# A nanobody against a stage 0 sporulation protein A homolog

## The starting interface

The target was a stage 0 sporulation protein A homolog from Bacillota, possibly a single domain of it, and the binder was a nanobody of 116 residues. All structures and effects described here came from a prediction model, and real binding may differ.

Target sequence: MKILLFDDHRIFGESLSKLLEDWDAISICHYVSNETEFWNILSVDEWDIVLLDVNLRDQSKNSGIDLIEKIYNKKPKTKVAMLSSYDMPVYRQEALKRGAVSYIDKSASADELVKKLTAISKGHKSTTPPLLDPLTDREAEIIKAIGTGKTKHEIAQELYISERTLYNHIQSIYDKLGAKNAIEAYNKAIALGYITPLI

Starting design: EVQLVESGGGLVQAGGSLGLSCSASGLIFSESIMGWYRQAPGKQREFVARILYKGKTDYADTVKGRFTISRDNAKNTVYLQMNSLKPEDTAVYYCSSLARGSGIYWGQGTLVTVSS

Structure prediction before any mutation:
Amino acid sequence: MKILLFDDHRIFGESLSKLLEDWDAISICHYVSNETEFWNILSVDEWDIVLLDVNLRDQSKNSGIDLIEKIYNKKPKTKVAMLSSYDMPVYRQEALKRGAVSYIDKSASADELVKKLTAISKGHKSTTPPLLDPLTDREAEIIKAIGTGKTKHEIAQELYISERTLYNHIQSIYDKLGAKNAIEAYNKAIALGYITPLI
Amino acid sequence: EVQLVESGGGLVQAGGSLGLSCSASGLIFSESIMGWYRQAPGKQREFVARILYKGKTDYADTVKGRFTISRDNAKNTVYLQMNSLKPEDTAVYYCSSLARGSGIYWGQGTLVTVSS
């Protein structure tokens, strides 16, 4: 199988690509460190799997998740698998929804990774339990706004809803997250991936 | 600066053979994936063959069994032996190099014309 690895962490990308090429099942694993090189290489060759990092520093606001549909538009036969340092269920769900065939933890052993890549090349998809009772788009907007320190009045005005309607959304957020207060809800939203922490 | 210089292109009759070579400089050749691509007039550049630093090879389906890629790390040179040539093989042939964490580098190309 032919693998294109896109990750902005050079030591990881160089080491992983070199390691993967020691396996008979992998004819090539080429590593690129930036998006311009990625698109150039993708355009001139056929790849079985794109291994795509979720967090691409060169795109400070964008995740690798934003590239999934663009890759399929250019190369509809190429399969996209995500790599992540953290298991964030919301990011996993979004990646799979956009057509990624797998979401792989970077802490996986080389043997585990090759098994997953081999299964992907044979047409198997990663199964992931769905989020139990996910936030709606409106609820996700609200939990983000609470995290910025805006008052309920300010949030209600910006979203063009009454404060009573906002209160109902907040209670739904607390119920869905299993939270007792705004601090707990905010921390759980970060852990699930609804909110990207400042780093 | 990476430089790739192809040679050996020319005119050949269908069913004939031709050998291409590519001299590389400005790179660590023993750690580079070397390859050949081709571009016919009005078409996109397409993969032909590659050879990894450990000698593993990969070919496009259209050239398997007819073309052979090889490398000489001592001479910093990659070769493409083309046998049983067809008119469809007519193209500009480009040498390529890939190093980990970088993009693809291209030579200037050498024209191969296969007459019927």

Residues are numbered sequentially along each chain, without an antibody numbering scheme.

The nanobody sat across a target strand running from Ile28 to Val32 and the helices on either side. Its CDR3 backbone hydrogen-bonded to that strand, while its Arg100 reached the helix carrying Glu14, Ser17, Lys18 and Glu21. On the other side, binder Leu98, Ile104 and the framework's Trp106 covered a hydrophobic patch at target Ile41 and Val44, and binder Tyr37 hydrogen-bonded to target Asp45. CDR2 supplied salt bridges, from Arg50 to target Asp45 and from Lys54 to target Asp22. In CDR1, Ile33 rested on target Ile28.

## CDR2 and the glycine-rich stretch of CDR3

For the variant with binder Arg50 swapped to Trp, the predicted strength of binding shrank. Arginine had laid its long side chain against target Ile28 and paired its charge with Asp45. Tryptophan cannot form that salt bridge, which may have mattered, but the variant gave no reliable pose in which to check. Arg50 stayed.

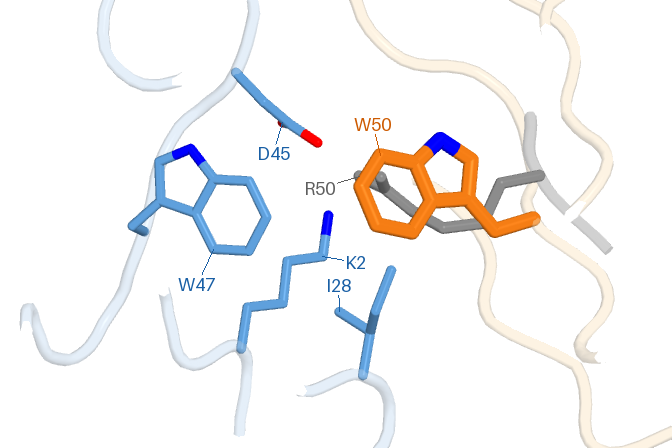
Arg50 to Trp near target Lys2, Ile28, Asp45 and Trp47, with the old side chain in gray, the new one in orange and target residues in blue. Here and below, any dashes link polar atoms that lie close in one sampled model; the text follows the consensus of the predictions, so the two can differ.

The Ser102 to Gly variant, in CDR3, probably bound more strongly according to the model, and it became the best design so far. Both residues hydrogen-bonded to target His30 through their backbone. Elsewhere, binder Asp58 came to rest on target Ser27, and binder Gly103 lost its backbone bond to Glu37. Glycine's flexibility may have let this particular design settle differently, although the contacts gave no clear cause.

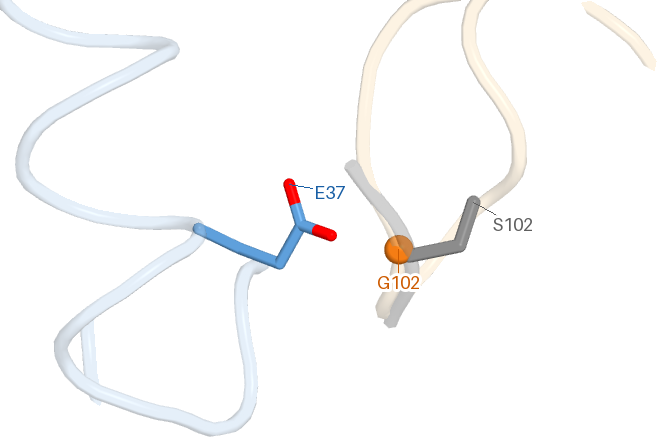
Ser102 to Gly, shown with target Glu37.

With Leu52 swapped to Pro in CDR2, the modelled interaction lost strength against the best design so far, and the swap was dropped. Leucine had packed against target Glu21, whereas proline only grazed Ser27. Binder Lys56 also lost its hydrogen bonds to the backbone of target Glu21, Trp23 and Ile26. Proline's short, rigid ring plausibly both removed packing and shifted the loop that positioned the lysine.

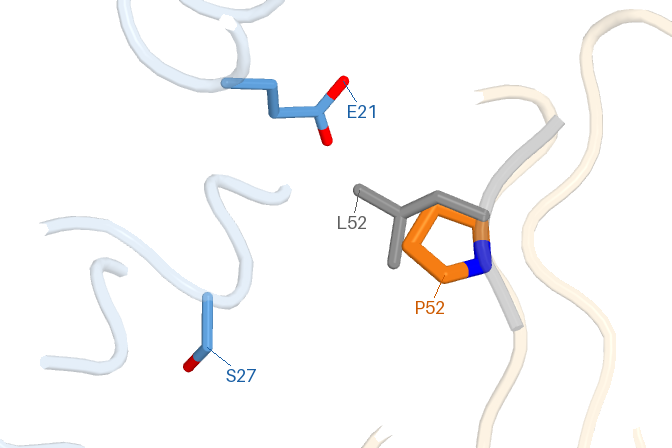
Leu52 to Pro, shown with target Glu21 and Ser27.

The Asp58 to Phe variant, also in CDR2, was predicted to be strongly affinity-lowering and was set aside. Phenylalanine lay against target Ser27 just as aspartate had, but binder Lys56 lost its bonds to the backbone of Glu21 and Ile26. A bulky ring at this polar spot may have displaced the lysine, or the aspartate's negative charge may have helped hold it in place.

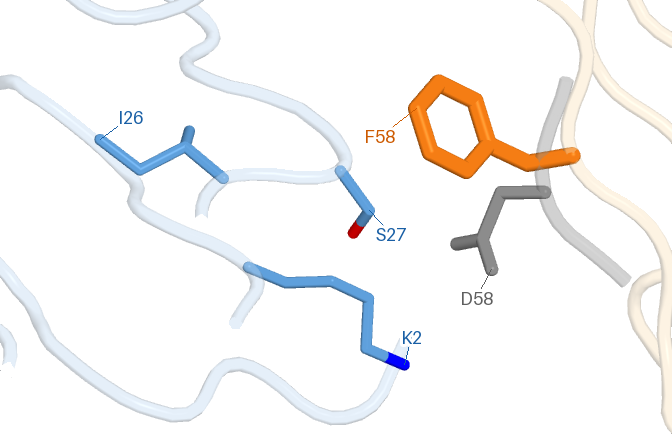
Asp58 to Phe, shown with target Lys2, Ile26 and Ser27.

## CDR3 along the target strand

For the Arg100 to His variant, the computed strength of binding persisted, and arginine was retained. It had packed on target Glu14 and Lys18, hydrogen-bonded to Ser17 and formed a salt bridge with Glu21, though its charge also lay close to the positive Lys18. Histidine kept only the packing on Lys18. Relief of that repulsion may have offset the lost bonds, so the salt bridge appeared dispensable.

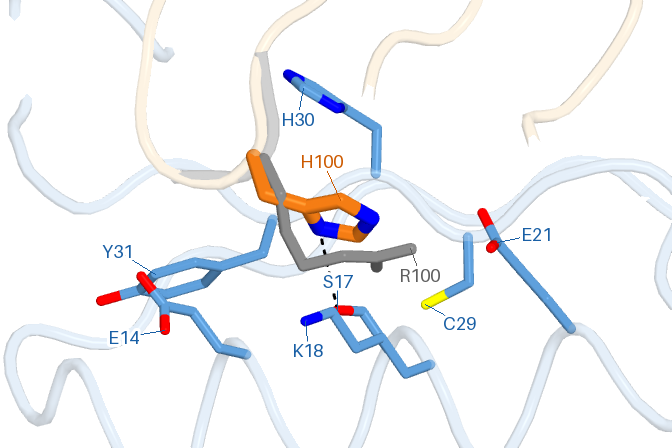
Arg100 to His, shown with target Glu14, Ser17, Lys18 and Glu21.

The Gly101 to Tyr variant was expected to bind far less strongly and was not kept. Glycine had made a backbone-to-backbone hydrogen bond with target Tyr31 and another bond to Ser33. Tyrosine packed on Glu14 and Tyr31 instead, and the bond to Tyr31 passed to binder Gly102. In CDR2, Arg50, Leu52 and Lys56 all lost contacts. Making room for the ring seemed to have shifted CDR3 along the strand and disturbed the wider interface.

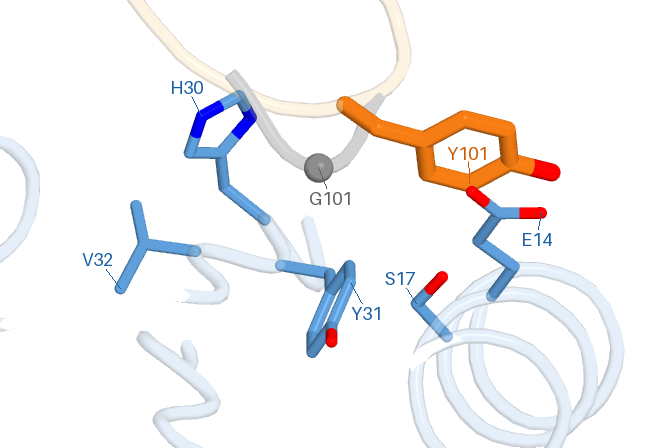
Gly101 to Tyr, shown with target Glu14, His30, Tyr31 and Val32.

With Leu98 swapped to Met, the predicted interaction gained strength, and this variant became the best design so far. In the preceding design, leucine had packed only on target His30, while methionine reached Ile41 as well. Its longer, unbranched side chain probably fitted the space between the strand and the helix more easily while remaining hydrophobic.

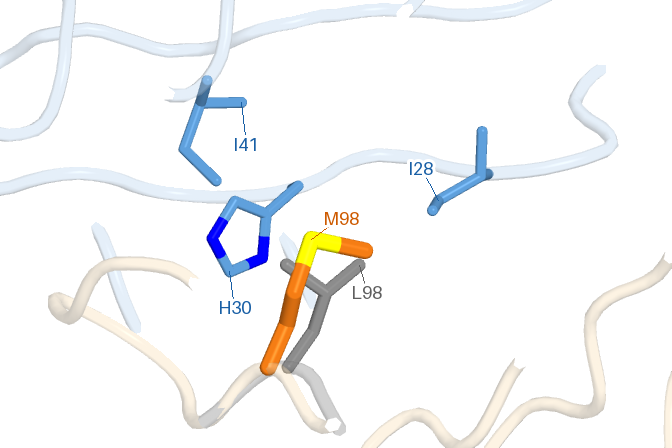
Leu98 to Met, shown with target Ile28, His30 and Ile41.

## The CDR2 rim and CDR3 beside the Glu21 helix

The Tyr53 to His variant, in CDR2, was modelled as affinity-preserving, and tyrosine stayed. Each ring only brushed target Glu21, which suggested that neither contributed much at this edge of the interface.

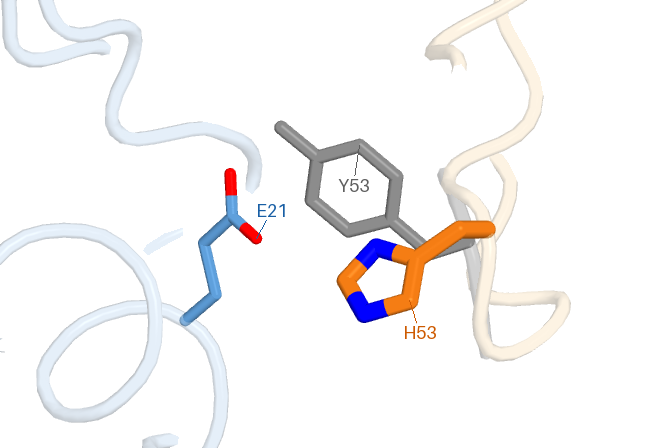
Tyr53 to His, shown with target Glu21.

For the Tyr53 to Pro variant, the expected strength of binding grew, and proline was carried forward. It made no lasting contact with the target, giving up even tyrosine's faint touch on Glu21, while binder Arg100 gained a hydrogen bond to the backbone of target Cys29. The benefit was presumably indirect. Proline restricts the backbone and may have steadied a useful CDR2 shape at a position with little packing to lose.

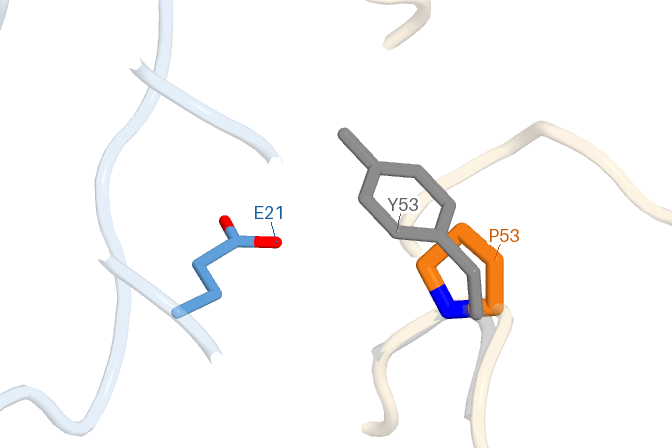
Tyr53 to Pro, shown with target Glu21.

The Arg100 to Gln variant probably bound as strongly in the model as the best design so far, which kept its arginine. Glutamine gave up the contacts with target Ser17 and Lys18 and replaced the Glu21 salt bridge with a hydrogen bond. It preserved the bond to the Cys29 backbone and added bonds to His30 and the Tyr31 backbone. A neutral amide, able to both donate and accept hydrogen bonds, apparently served this polar site as well as a charge did.

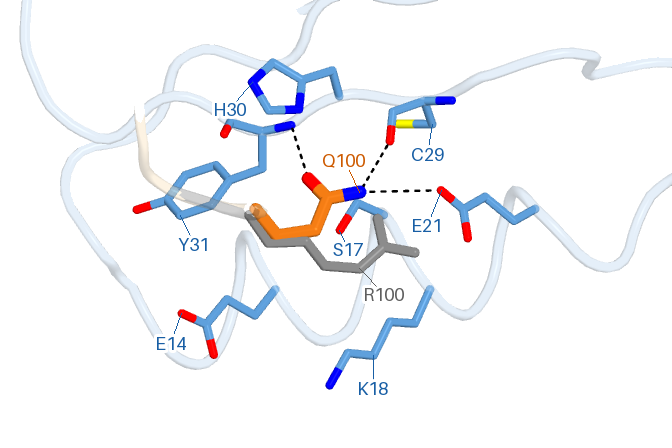
Arg100 to Gln, shown with target Ser17, Lys18, Glu21, Cys29, His30 and Tyr31.

With Gly101 swapped to Ile, the computed interaction lost a great deal of strength, and the swap was discarded. Like tyrosine, isoleucine packed on target Glu14 and Tyr31 at the cost of glycine's backbone bonds. Binder Arg100 now bonded through its backbone to His30 and Tyr31 but let go of Ser17 and Cys29. Binder Met98 left Ile41, and Arg50 moved near the like-charged target Lys2. The branched side chain seemed to have forced the loop out of its close fit.

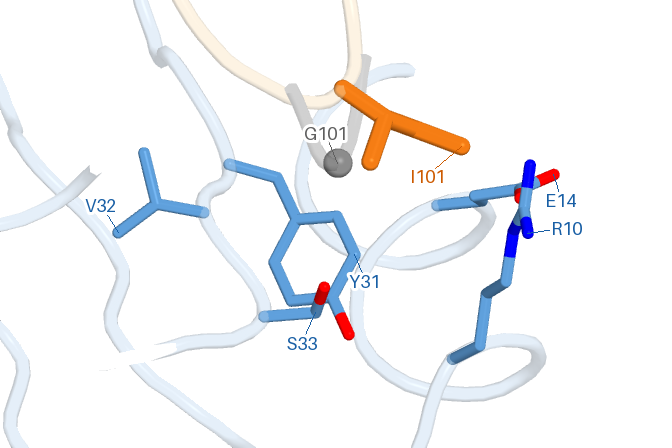
Gly101 to Ile, shown with target Arg10, Glu14, Tyr31 and Ser33.

## CDR2 and CDR1 around Ser27 and Ile28

The Lys56 to Ile variant came out as affinity-lowering in the prediction, so lysine remained. It had packed on target Ser27 and hydrogen-bonded to the backbone of Glu21, Trp23 and Ile26, whose carbonyl oxygens are natural partners for a positive amine. Isoleucine, shorter and without a side-chain donor, held no stable contact. Binder Leu52 also came off Glu21, and Arg50 approached target Lys2, consistent with the lysine having anchored CDR2.

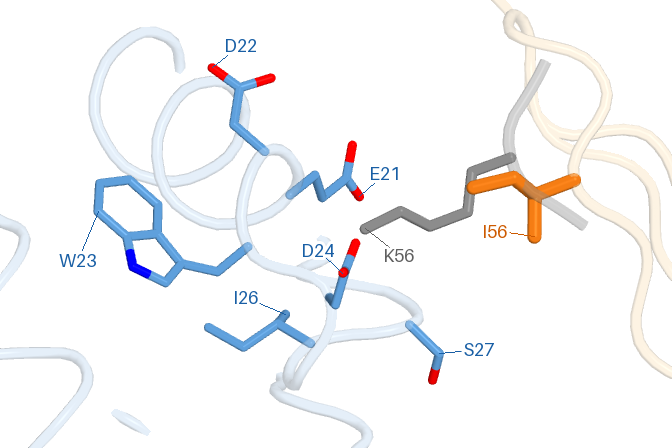
Lys56 to Ile, shown with target Glu21, Trp23, Ile26 and Ser27.

For the Ile33 to Thr variant, in CDR1, the modelled strength of binding grew, making it the best design so far. Isoleucine had packed on target Ile28, which threonine scarcely touched. Binder Ile104 gained packing on target Val44, while Arg100 lost its bond to Cys29. The smaller side chain may have let the nanobody lean toward the hydrophobic patch, since the local contact alone did not explain the gain.

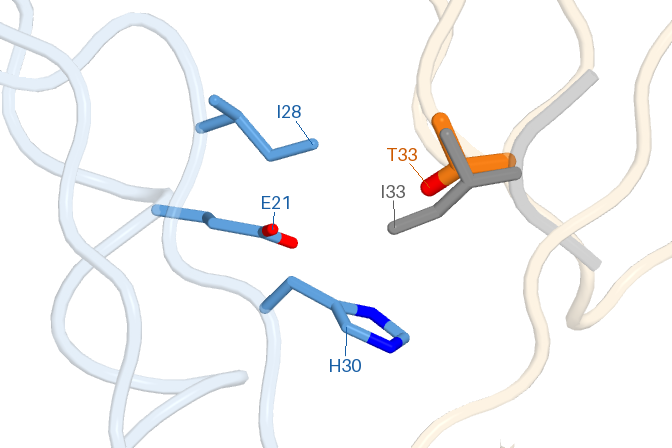
Ile33 to Thr, shown with target Glu21, Ile28 and His30.

## CDR3 between the flanking helices

The Gly103 to Arg variant was predicted to bind about as strongly and was not adopted. Glycine had only skimmed target His30, Glu37 and Ile41. Arginine packed on Glu37 without forming a salt bridge, and binder Gly101 lost its bond to target Ser33. The small gain and loss may have cancelled.

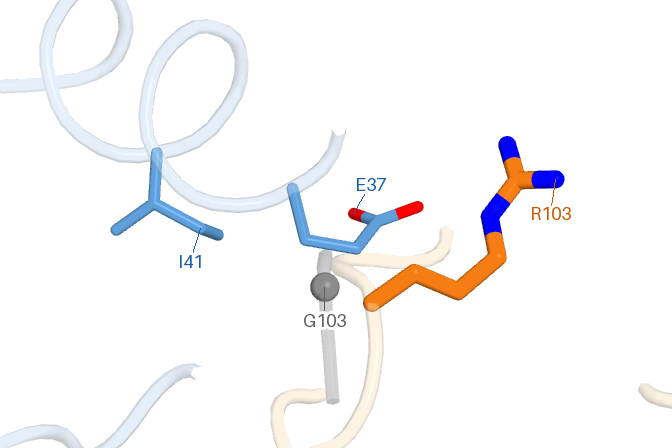
Gly103 to Arg, shown with target Glu37 and Ile41.

With Arg100 swapped to Trp, the expected interaction fell far below that of the best design so far, and arginine stayed. Tryptophan packed on target Glu14, Ser17 and Lys18 but made neither the Ser17 hydrogen bond nor the Glu21 salt bridge. Histidine had lost those bonds without a predicted penalty, so the likelier problem was a large, mostly nonpolar ring wedged among polar side chains.

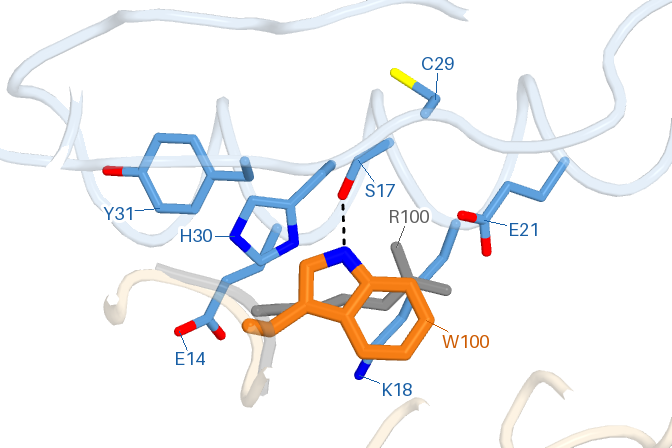
Arg100 to Trp, shown with target Glu14, Ser17, Lys18 and Glu21.

The Gly102 to Ser variant, which restored the starting residue, was computed to be affinity-preserving, and glycine was kept. The backbone bond to target His30 was present either way. Glycine's earlier advantage did not reappear, so it may have depended on the rest of the design, which had since changed at positions 33, 53 and 98.

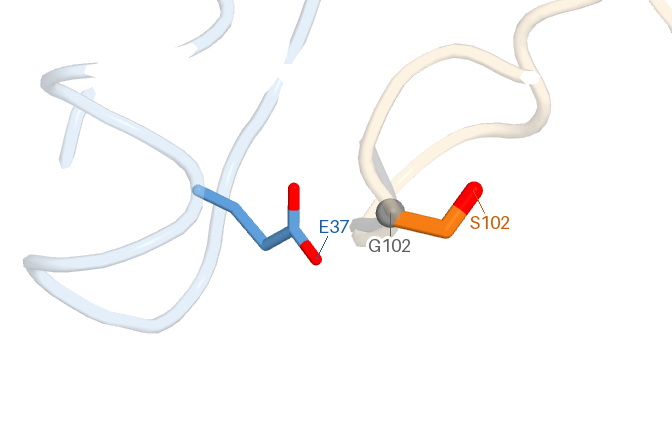
Gly102 to Ser, shown with target Glu37.

For the Gly101 to Ser variant, the predicted strength of binding shrank, and the swap was left behind. Serine hydrogen-bonded to target Arg10 and Glu14 and packed on Tyr31, but glycine's backbone bonds to Tyr31 and Ser33 were gone. As with tyrosine, binder Gly102 took over the bond to Tyr31. Even a small side chain seemed enough to shift the loop.

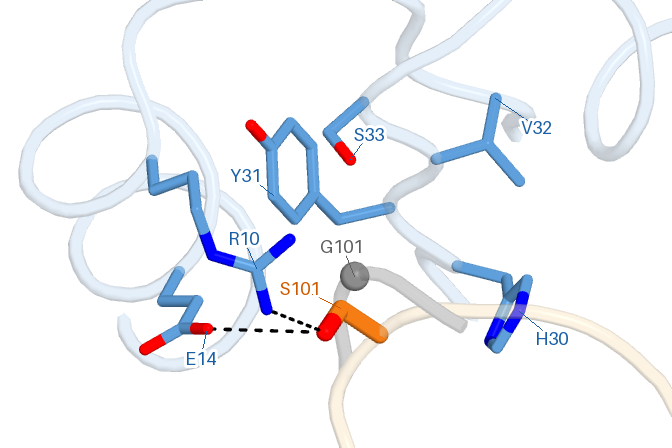
Gly101 to Ser, shown with target Arg10, Glu14, Tyr31 and Ser33.

The Gly101 to Asp variant probably bound less strongly, as modelled, and glycine remained. Aspartate packed on target Arg10 and formed a salt bridge with it, but sat near the like-charged Glu14. The backbone bonds to Tyr31 and Ser33 disappeared, as did binder Arg100's packing on Glu14. Small polar residues cost less here than bulky hydrophobic ones, yet their new bonds apparently could not replace glycine's pairing with the strand.

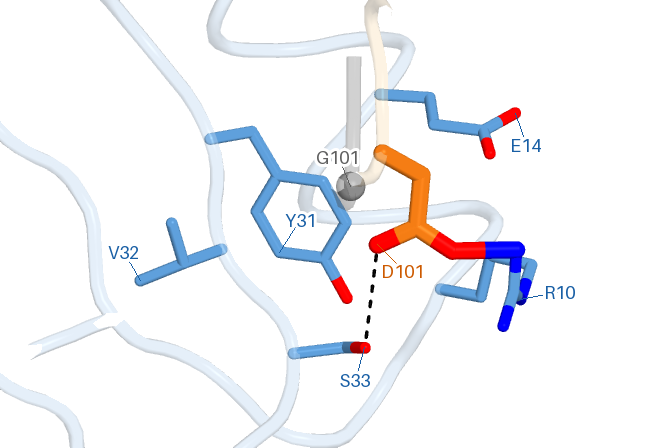
Gly101 to Asp, shown with target Arg10, Glu14, Tyr31 and Ser33.

## The resulting design and what the target wants

The best design overall carried Ile33 to Thr, Tyr53 to Pro, Leu98 to Met and Ser102 to Gly. It was predicted to bind far more strongly than the start, with a confidently modelled interface.

Final design: EVQLVESGGGLVQAGGSLGLSCSASGLIFSESTMGWYRQAPGKQREFVARILPKGKTDYADTVKGRFTISRDNAKNTVYLQMNSLKPEDTAVYYCSSMARGGGIYWGQGTLVTVSS

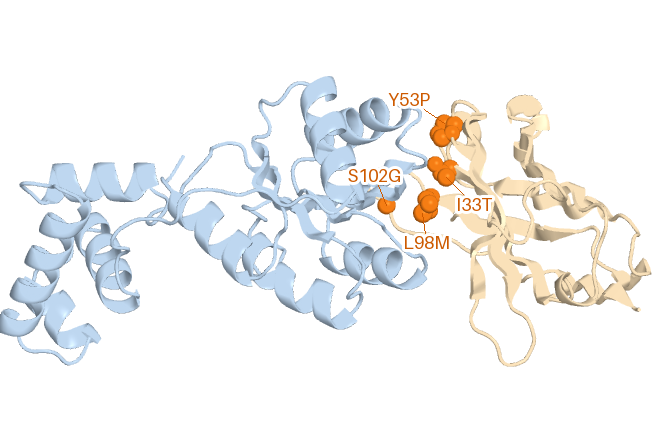
The whole final complex, with the target in pale blue, the binder in pale orange and the side chains that differ from the start as orange spheres.

The predictions favored a CDR3 backbone lying close along the target strand, with binder Gly101 bonded to target Tyr31 and Ser33. Every side chain tried at 101 was unfavorable, bulky ones most of all. Position 100 suited polar residues, with arginine, glutamine and histidine about equal and tryptophan one to avoid. Positions 102 and 103 were more forgiving.

In CDR2, the predictions favored Lys56 donating hydrogen bonds to the target backbone, Leu52 packing beside it, Asp58 at target Ser27, and Arg50 spanning target Ile28 and Asp45. Proline at 52, isoleucine at 56 and large aromatics at 50 or 58 all lowered predicted binding. Proline was favored at the rim position 53, as was the smaller threonine at 33.

On the hydrophobic side, the predictions favored flexible methionine at 98, which rested on target His30 in the final model. Binder Ile104 and Trp106 covered the patch at target Ile41 and Val44, though neither was varied, nor were the polar anchors Tyr37 and Lys54. Overall, new side-chain contacts did not pay in these models when they came at the cost of hydrogen bonds to the target's backbone.